Fitting an antibody to the sheet and helix of CyaY

The target is CyaY, an iron-sulfur cluster assembly protein from an Oceanospirillaceae bacterium. The site combines a stretch of beta sheet, a short loop with little side-chain bulk, and the flank of a helix. Oily and polar groups lie close together here, so an antibody Fv has to cover nonpolar surface without stranding the hydrogen-bonding groups beside it.

Target sequence: MNEAQYHAQLDELMVELEEILDEAETDLDFVTSGGLMTITCESGVQLIVSRQAPLLQLWLASPAGGMRFVFDNEASVWQQDDEQAASFGAVIGQILAQFAGEELDCMSLDAID

Starting Fv: VH: QVQLVQSGAEVKKPGSSVKVSCKASGGTIRNYILSWVRQAPGQGLEWMGWIIPIFGLINYAQKFQGRVIITADESSNTAYMELNSLKSEDTAVYYCAKFGFDIADSNKPFYNEYSAIWGQGTMVTVSS VL: DIVLTQTPLSLPVSLGDQASISCRSSQSLDLLFGGIQLHWYLQKPGQSPKLLIYKASNRASGVPDRFSGSGSGTDFTLKISRVEAEDLGVYFCSQDLFLGPITFGAGTKLELK

In silico complex, binder last:
């Protein structure tokens, strides 16, 4: 994956994520600027979704810690680069359930063309 | 190996401001979650705020919102905390502290990593 | 905000005694990812706090094995199997959720009878 493909994939992922957040029942605010999305829950807890283009990675920072995702070309999904290989959609869905108290279906983030 | 060294003690008049510095060595403040915590004499620990320089993010405790300014200078590897409109109840030791994990330095999972490095503290006395 | 309640506030001991300190959180500190976000510090007279136990039960580097931490959810305990003179001081529990406020317990002073 080259940098242009990287940005194209993340542009689509971020649009889909914004749509999921806009449809949430709880009050989830988000701001996107310069490749960084900050999500603010009703409690005031914040999550960060960040591009790391020099590494071709997607980062999620949360109270659970920092998590790094690489694109799996064969599965067409952003996966953690550790032994668990959990998808971005699965991880952010679980984190939003913990911190926003709402089960959001984030599986569409794992199916970005 | 990571050390945080703070500026020296200060005596201030009510209504003035104080700016405490926190210089890191053995690591890079750009990658830290760097907090300021104060402790009044004989009292517990009170979190004032943190800065995450790599993300350009700052969070202040509600009690200090509008009076505290936290900054970082990556070129000198130094963070600063400025507290304005000082009152006698602001007399305390002020700590900088690096908590948690380093944001930028690892492709490893963060699930079990945690560290806490504290500066030596800076006594600020507010008296007339 | 998450409130941490420590008991007792003062714990008089003789050297060689076993000591036990409790910390209760106003809400669960268990994360699905990132573990339990409860930490213990010792502050000796005239010194900065030092990390003893992180994520409820993990000893920080250089901490003697007479220190142990346990608990989950909202109830946590720090134990010292045999108190030594160097263990005297004030013990704090702390919660540290990423991007949220950090809070501390009021402290437990471990002191000689």
């Amino acid at each position: 994956m080259n940098e242009a493909q990287y940005h194209a994939q993340l542009d689509e992922l971020m649009v889909e994520l914004e749509e999921i957040l806009d449809e949430a029942e709880t009050d989830l605010d988000f701001v996107t600027s310069g490749g960084l999305m900050t999500i603010t829950c009703e409690s005031g807890v914040q999550l960060i979704v960040s591009r790391q283009a020099p590494l071709l990675q997607l980062w999620l920072a949360s109270p659970a810690g920092g998590m790094r995702f690489v694109f799996d070309n064969e599965a067409s999904v952003w996966q953690q680069d550790d032994e668990q290989a959990a998808s971005f959609g699965a991880v952010i869905g679980q984190i939003l359930a913990q911190f926003a108290g709402e089960e959001l279906d984030c599986m569409s983030l794992d199916a970005i063309d | 190996q990571v050390q945080l060294v703070q500026s020296g003690a200060e005596v201030k008049k009510p209504g003035s401001s104080v700016k405490v510095s926190c210089k890191a060595s053995g690591g890079t403040i750009r990658n830290y979650i760097l907090s300021w915590v104060r402790q009044a004499p004989g009292q517990g620990l009170e979190w004032m705020g943190w800065i995450i320089p790599i993300f350009g993010l700052i969070n202040y405790a509600q009690k200090f919102q509008g009076r505290v300014i936290i900054t970082a200078d990556e070129s000198s590897n130094t963070a600063y905390m400025e507290l304005n409109s000082l009152k006698s109840e602001d007399t305390a030791v002020y700590y900088c502290a690096k908590f948690g994990f380093d944001i930028a330095d690892s492709n490893k999972p963060f699930y079990n990593e945690y560290s806490a490095i504290w500066g030596q503290g800076t006594m600020v006395t507010v008296s007339s | 905000d998450i409130v941490l309640t420590q008991t007792p506030l003062s714990l008089p001991v003789s050297l060689g005694d076993q000591a036990s300190i409790s910390c209760r959180s106003s809400q669960s500190l268990d994360l699905l990812f990132g573990g339990i976000q409860l930490h213990w510090y010792l502050q000796k007279p005239g010194q900065s706090p030092k990390l003893l136990i992180y994520k409820a039960s993990n000893r920080a580097s250089g901490v003697p094995d007479r220190f142990s931490g346990s608990g989950s959810g909202t109830d946590f305990t720090l134990k010292i199997s045999r108190v030594e003179a160097e263990d005297l001081g004030v013990y704090f529990c702390s919660q540290d959720l990423f991007l949220g406020p950090i809070t501390f317990g009021a402290g437990t002073k471990l002191e000689l009878k």

No affinity measurements support what follows: the structures and the outcomes are all computed. Numbering runs sequentially along each chain, with no antibody scheme applied. Binder residues are marked VH or VL, and unmarked residues belong to the target.

In the starting model, VH CDR-H2 rests on the sheet, CDR-H3 reaches Trp59 and the stretch from Gly65 to Arg68, VL CDR-L1 meets the helix, and CDR-L3 lies against the sheet and the Pro63 loop. Each step makes one or more swaps in the template, the best design so far, and is compared with it.

Step 1. What comes of VH A104Q with VL L31F/G34L?

Prediction: Binding is weaker, and the template stays. VH Ala104 in CDR-H3 sits on Trp59. In CDR-L1, VL Leu31 fits among Pro63, Ala64, Gln98 and Phe99, while VL Gly34 only grazes Ala64. Every swap adds bulk, so crowding is plausible, but the variant has no reliable pose and the loss cannot be assigned to any one of them.

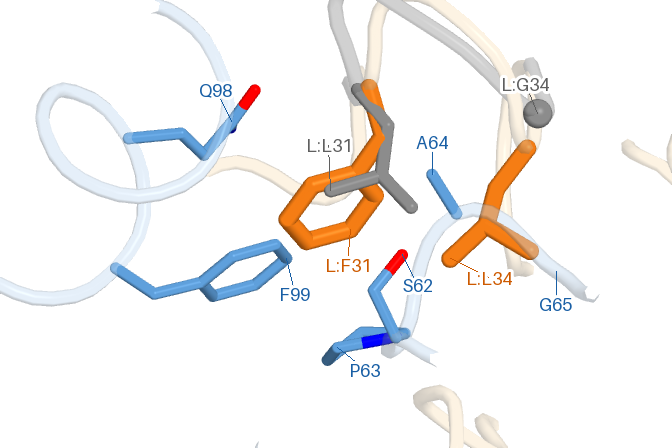
VL L31F/G34L laid onto the template's pose near target Pro63, Ala64, Gln98 and Phe99, with old side chains gray, new ones orange and target residues blue. The close-ups each come from a single predicted structure, whose polar contacts are dashed; a bond that most other predictions lack is treated as absent in the text.

Step 2. How does VL F98L fare in CDR-L3?

Prediction: The calculation finds little difference, so the template is kept. VL Phe98 covers Ala61, Ser62 and Pro63, whereas the smaller leucine reaches only Pro63. Its neighbor VL Leu99 takes over Ala61 and Ser62, which may compensate, although it lets go of Leu47 and VH Tyr111 loses its hydrogen bond to Gln80.

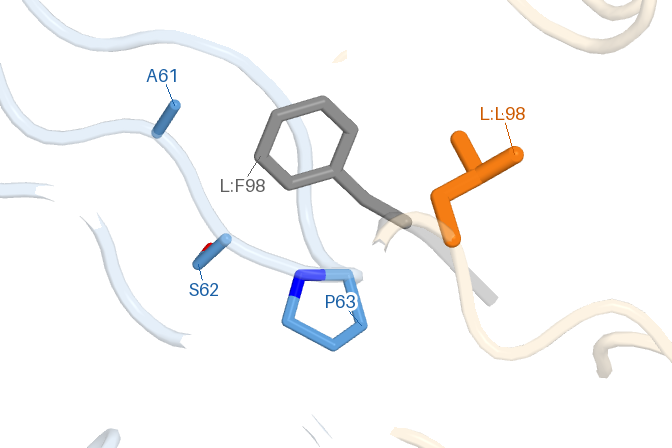
VL F98L beside target Ala61, Ser62 and Pro63.

Step 3. What happens with VH D105L/P109N and VL L31W?

Prediction: The trio underperforms in silico and is set aside. In CDR-H3, VH Asp105 only brushes Arg68 and VH Pro109 has no lasting contact. Tryptophan may be too large for the space VL Leu31 fills between loop and helix, but removing a charge and a loop-stiffening proline could also matter. The model cannot place this variant with confidence.

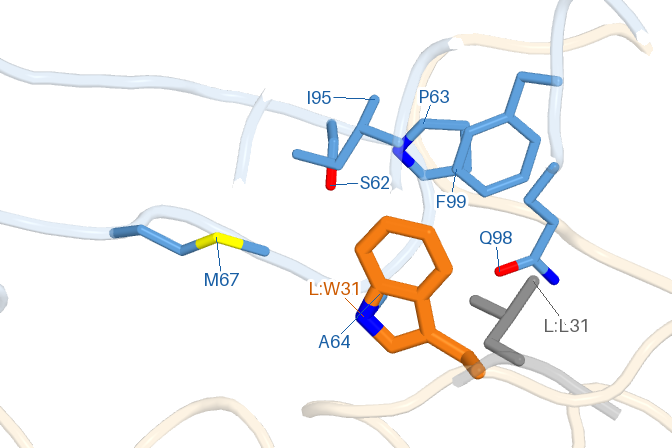
VL L31W among target Pro63, Ala64, Ile95, Gln98 and Phe99.

Step 4. What does VL F33L do in CDR-L1?

Prediction: The modelled interface improves, and this becomes the template. VL Phe33 lies against Met67, Gln94 and Ile95; the leucine instead meets Gln98 and Phe99, farther along the helix, and the pose shifts. VH Ile54 gains Trp59, and VH Asn107 forms hydrogen bonds with the backbone of Gly66 and Arg68. Some contacts go, including VH Phe101 on Gly66, VH Tyr111 with Gln80 and VL Leu31 on Gln98. The benefit may come from reseating the whole Fv as much as from the leucine itself.

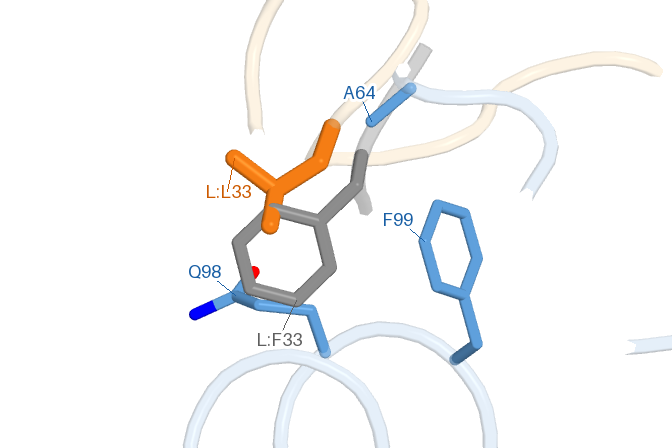
VL F33L near target Ala64, Gln98 and Phe99, with the old binder laid onto the new pose.

Step 5. Where do VH F55D/F101W and VL F98H lead?

Prediction: Binding is much weaker, so none is adopted. VH Phe55 in CDR-H2 covers Leu36, Ile48, Ser50 and Ala61, VH Phe101 in CDR-H3 rests on Gly65, and VL Phe98 lines the Pro63 loop. Burying aspartate on a largely oily sheet should be costly. That remains an inference, since the other rings change too and no trustworthy pose emerges.

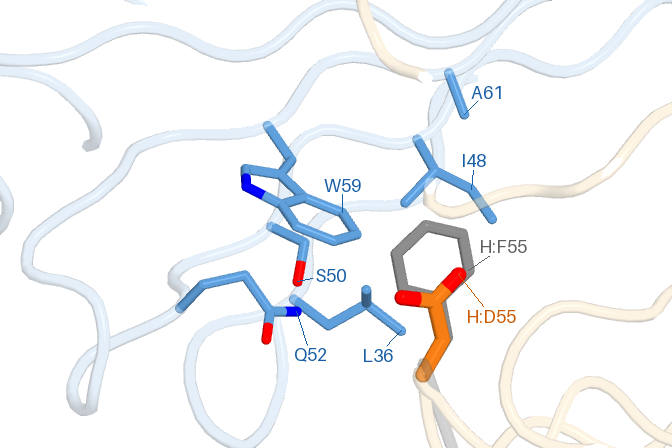
VH F55D laid onto the template's pose over target Leu36, Ile48, Ser50, Trp59 and Ala61.

Step 6. What is the effect of VL L99T?

Prediction: The result is essentially level, and the template holds. VL Leu99 in CDR-L3 touches Gln46 and Ile48. Threonine gives up Ile48 but stays against Gln46 and hydrogen-bonds to its backbone. At this partly polar spot on the sheet, the new bond seems to offset the lost nonpolar contact.

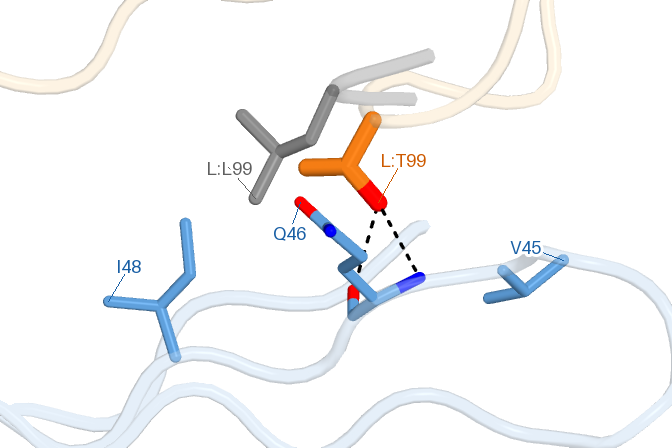
VL L99T next to target Val45, Gln46 and Ile48.

Step 7. How do VH A104F and VL L31D/L32G play out?

Prediction: A large loss results, leaving the template in place. VH Ala104 sits against Trp59 while its backbone bonds to Arg68, VL Leu31 contacts Pro63 and Phe99, and VL Leu32 skims Gln98. A ring could crowd the first site, aspartate brings charge into a nonpolar niche, and glycine may loosen CDR-L1. With no dependable pose, these possibilities stay unresolved.

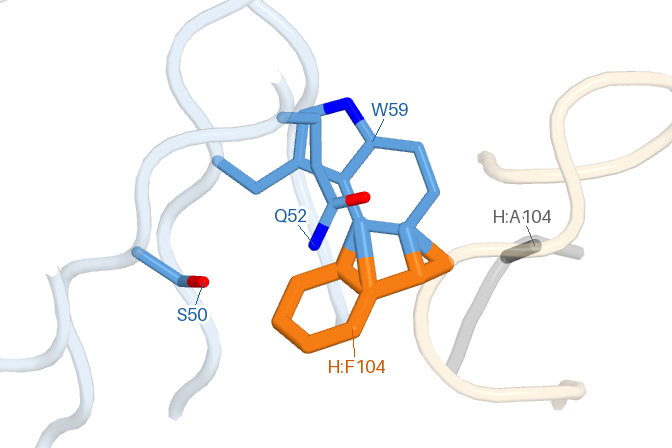
VH A104F near target Ser50, Gln52 and Trp59.

Step 8. What about VH F55V with VL L33S/G100H?

Prediction: The set is strongly disfavored by the calculation and is dropped. Valine offers less surface than VH Phe55 spreads across the sheet, and serine lacks the oily side chain that VL Leu33 puts on Gln98 and Phe99. Histidine adds bulk in CDR-L3, where VL Gly100 hardly reaches Gln46. Thinning two nonpolar patches at once may be the trouble, though the variant's placement is too uncertain to tell.

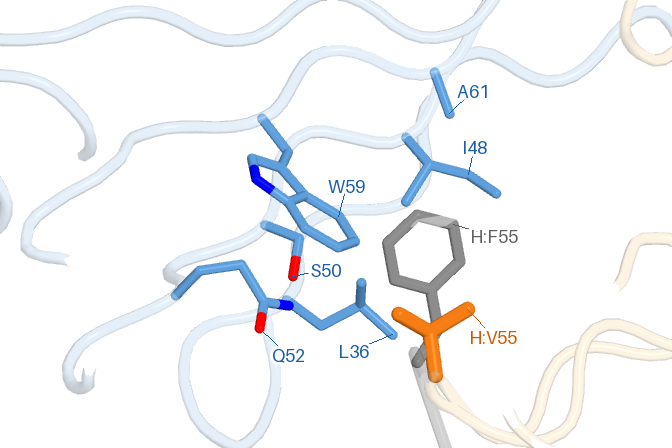
VH F55V above target Leu36, Ile48, Ser50, Trp59 and Ala61.

Step 9. What follows from VH F101P?

Prediction: The modelled interface deteriorates, and the template remains. The ring of VH Phe101 lies on Gly65, where the absence of a side chain lets a flat group approach the backbone. Proline removes that ring and constrains the start of CDR-H3. Either effect could explain why this single swap leaves no convincing pose.

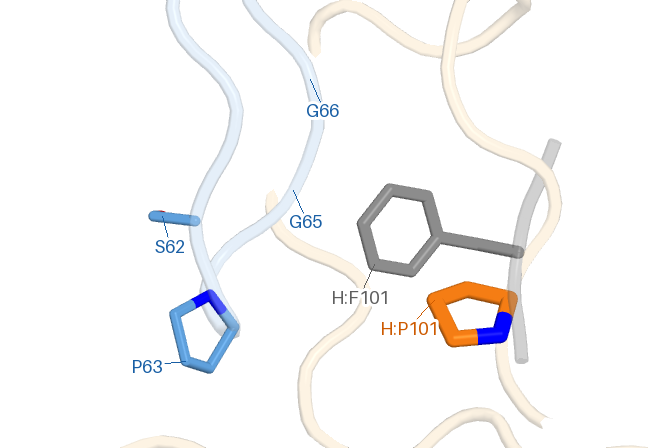
VH F101P beside target Ser62, Pro63, Gly65 and Gly66.

Step 10. How does the Fv respond to VH A104V/N107S and VL F98Y?

Prediction: It underperforms badly in silico, and the swaps are discarded. VH Asn107 in CDR-H3 anchors a hydrogen-bond network with Gly66, Arg68, Gln80, Asp81 and Asp82, which a shorter serine may not sustain. Valine adds branching where VH Ala104 meets Trp59, and tyrosine adds a hydroxyl to the VL Phe98 ring on the Pro63 loop. The changes look conservative, yet no reliable pose survives to show which matters.

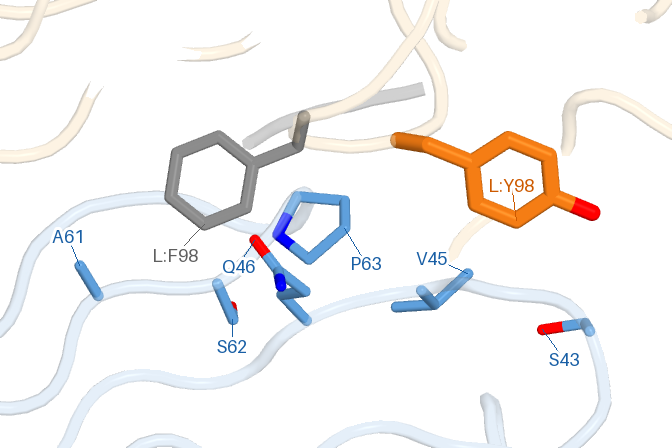
VL F98Y near target Val45, Gln46, Ala61, Ser62 and Pro63.

Step 11. What do VH I33S/I103L and VL L33F bring?

Prediction: Binding is stronger, and all three enter the template. Position 33 of VH, in CDR-H1, has no steady target contact as either residue. VH Leu103 in CDR-H3 rests on Trp59, as the isoleucine did, and the restored VL Phe33 leaves Gln98 and Phe99 for Met67, Gln94 and Ile95.

The pose shifts again. VH Phe55 gains Trp59, VH Phe110 gains Gly66 and the backbone of VH Asp105 bonds to Arg68. Meanwhile VH Leu57 leaves Leu36, VH Ala104 leaves Trp59 and VH Asn107 loses its backbone bond to Gly66. Credit belongs to the combination, and with step 4 in mind, the preference at VL position 33 probably depends on its surroundings.

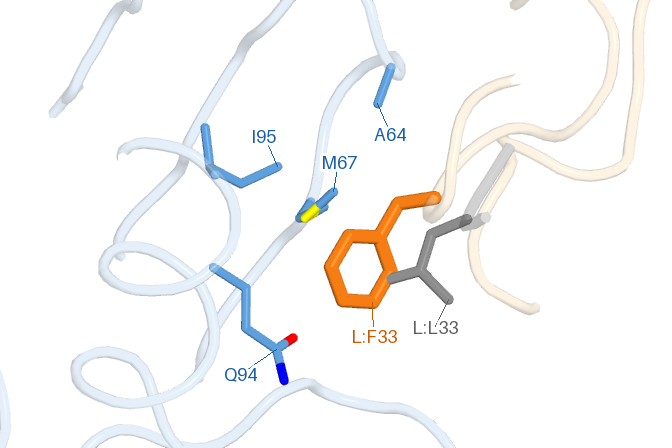
VL L33F by target Met67, Gln94 and Ile95, with the old binder laid onto the new pose.

Step 12. What does VH L103A change?

Prediction: The calculation disfavors it, so leucine stays. Alanine still touches Trp59, but VH Phe55 loses that same residue, VH Phe101 loses Gly65 and VH Phe110 loses Arg68, while VL Leu99 picks up Gln46. The leucine may help seat the surrounding heavy-chain residues in a way a methyl group cannot.

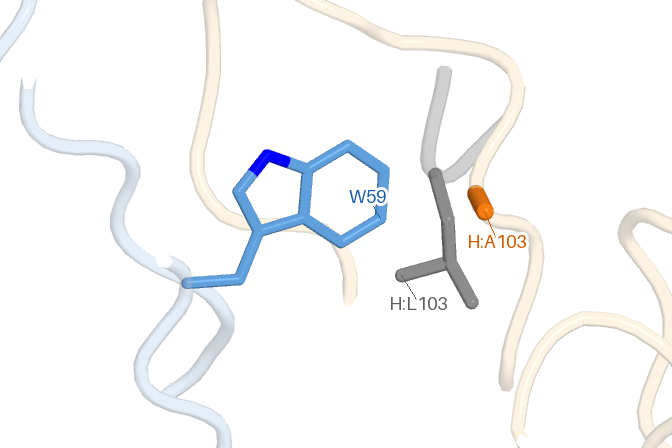
VH L103A against target Trp59.

Step 13. How does VH L57K fare in CDR-H2?

Prediction: Binding is much stronger, making this the new template. VH Leu57 contacts Ile48. Lysine keeps that contact, lies against Thr38 as well and hydrogen-bonds to it. A long hydrocarbon stem with a polar tip appears to suit a place where an oily strand residue adjoins a hydroxyl. Elsewhere, VL Leu31 gains Pro63 and VH Phe110 slips off Arg68.

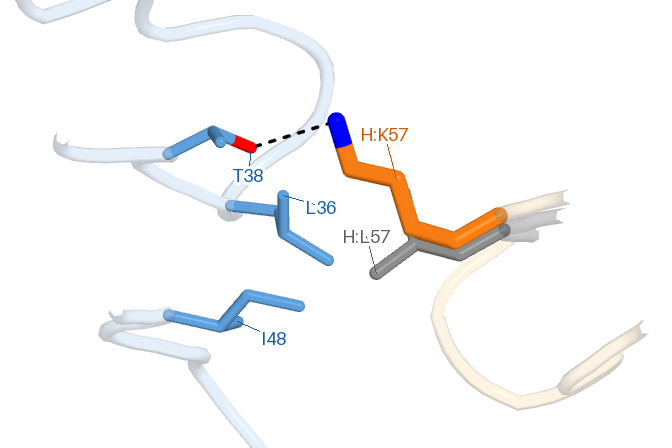
VH L57K with target Leu36, Thr38 and Ile48.

Step 14. What does VL F98L do in the current template?

Prediction: This time the modelled interface deteriorates sharply, and phenylalanine is retained. VL Phe98 now covers Gly65 as well as Ala61, Ser62 and Pro63, and makes a backbone-to-backbone hydrogen bond with Pro63. The leucine variant cannot be placed confidently. The swap was neutral in step 2, which suggests that the present pose leans more heavily on the ring.

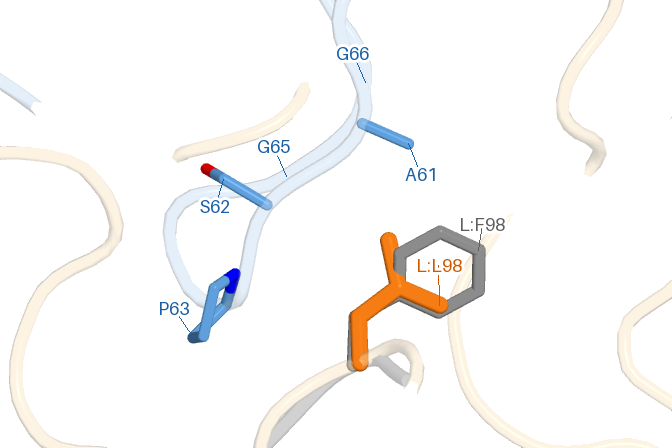
VL F98L alongside target Ala61, Ser62, Pro63, Gly65 and Gly66.

Step 15. What comes of VH L103I?

Prediction: The loss is large, and the template is unchanged. Where leucine rests on Trp59, isoleucine leaves it and bonds to Arg68 through its backbone, as does VH Ser106. VL Leu99 gains Gln46, but VL Leu31 loses Ala64, and VL Phe98 loses Gly65 and its bond to Pro63. Isoleucine did reach Trp59 in earlier templates, so its branching close to the backbone seems to be a problem of this particular arrangement.

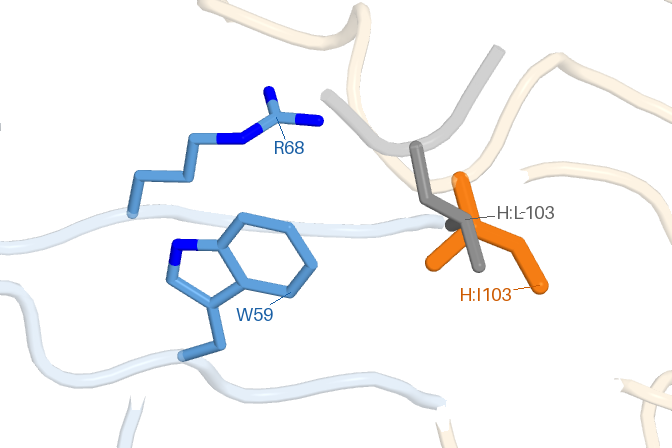
VH L103I near target Trp59 and Arg68.

The best design overall is the one from step 13, with a confidently modelled interface and much stronger predicted binding than the start. It carries VH I33S/L57K/I103L, and its VL has returned to the starting sequence.

Final Fv: VH: QVQLVQSGAEVKKPGSSVKVSCKASGGTIRNYSLSWVRQAPGQGLEWMGWIIPIFGKINYAQKFQGRVIITADESSNTAYMELNSLKSEDTAVYYCAKFGFDLADSNKPFYNEYSAIWGQGTMVTVSS VL: DIVLTQTPLSLPVSLGDQASISCRSSQSLDLLFGGIQLHWYLQKPGQSPKLLIYKASNRASGVPDRFSGSGSGTDFTLKISRVEAEDLGVYFCSQDLFLGPITFGAGTKLELK

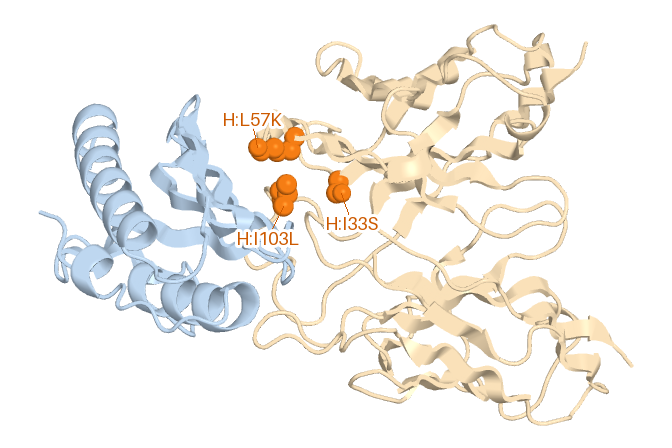
The whole final complex, with the target pale blue, the binder pale orange and side chains that differ from the start as orange spheres.

On the sheet, the predictions favor broad nonpolar cover with a polar reach at its margin. VH Phe55 spans Leu36, Ile48, Ser50, Trp59 and Ala61, VH Leu103 joins VH Ile54 on Trp59, and VH Lys57 links Ile48 to Thr38. Along the Pro63 loop they favor flat rings at VL 98 and VH 101. Toward the helix they favor VL Leu31 between Pro63 and Phe99, and a hydrophobic residue at VL 33, finally phenylalanine on Met67, Gln94 and Ile95. Backbone hydrogen bonds to Pro63, Arg68 and Gln98 complete the fit, and VL 99 accepted threonine in the template where it was tried.

In the final setting or on the way to it, the calculations disfavor alanine or isoleucine at VH 103, proline at VH 101 and leucine at VL 98. They also argue against shrinking or charging VH Phe55, enlarging or charging VL Leu31, and enlarging VH Ala104, though those swaps only appear in combinations. A swap tolerated in one pose needs checking again once the Fv has moved.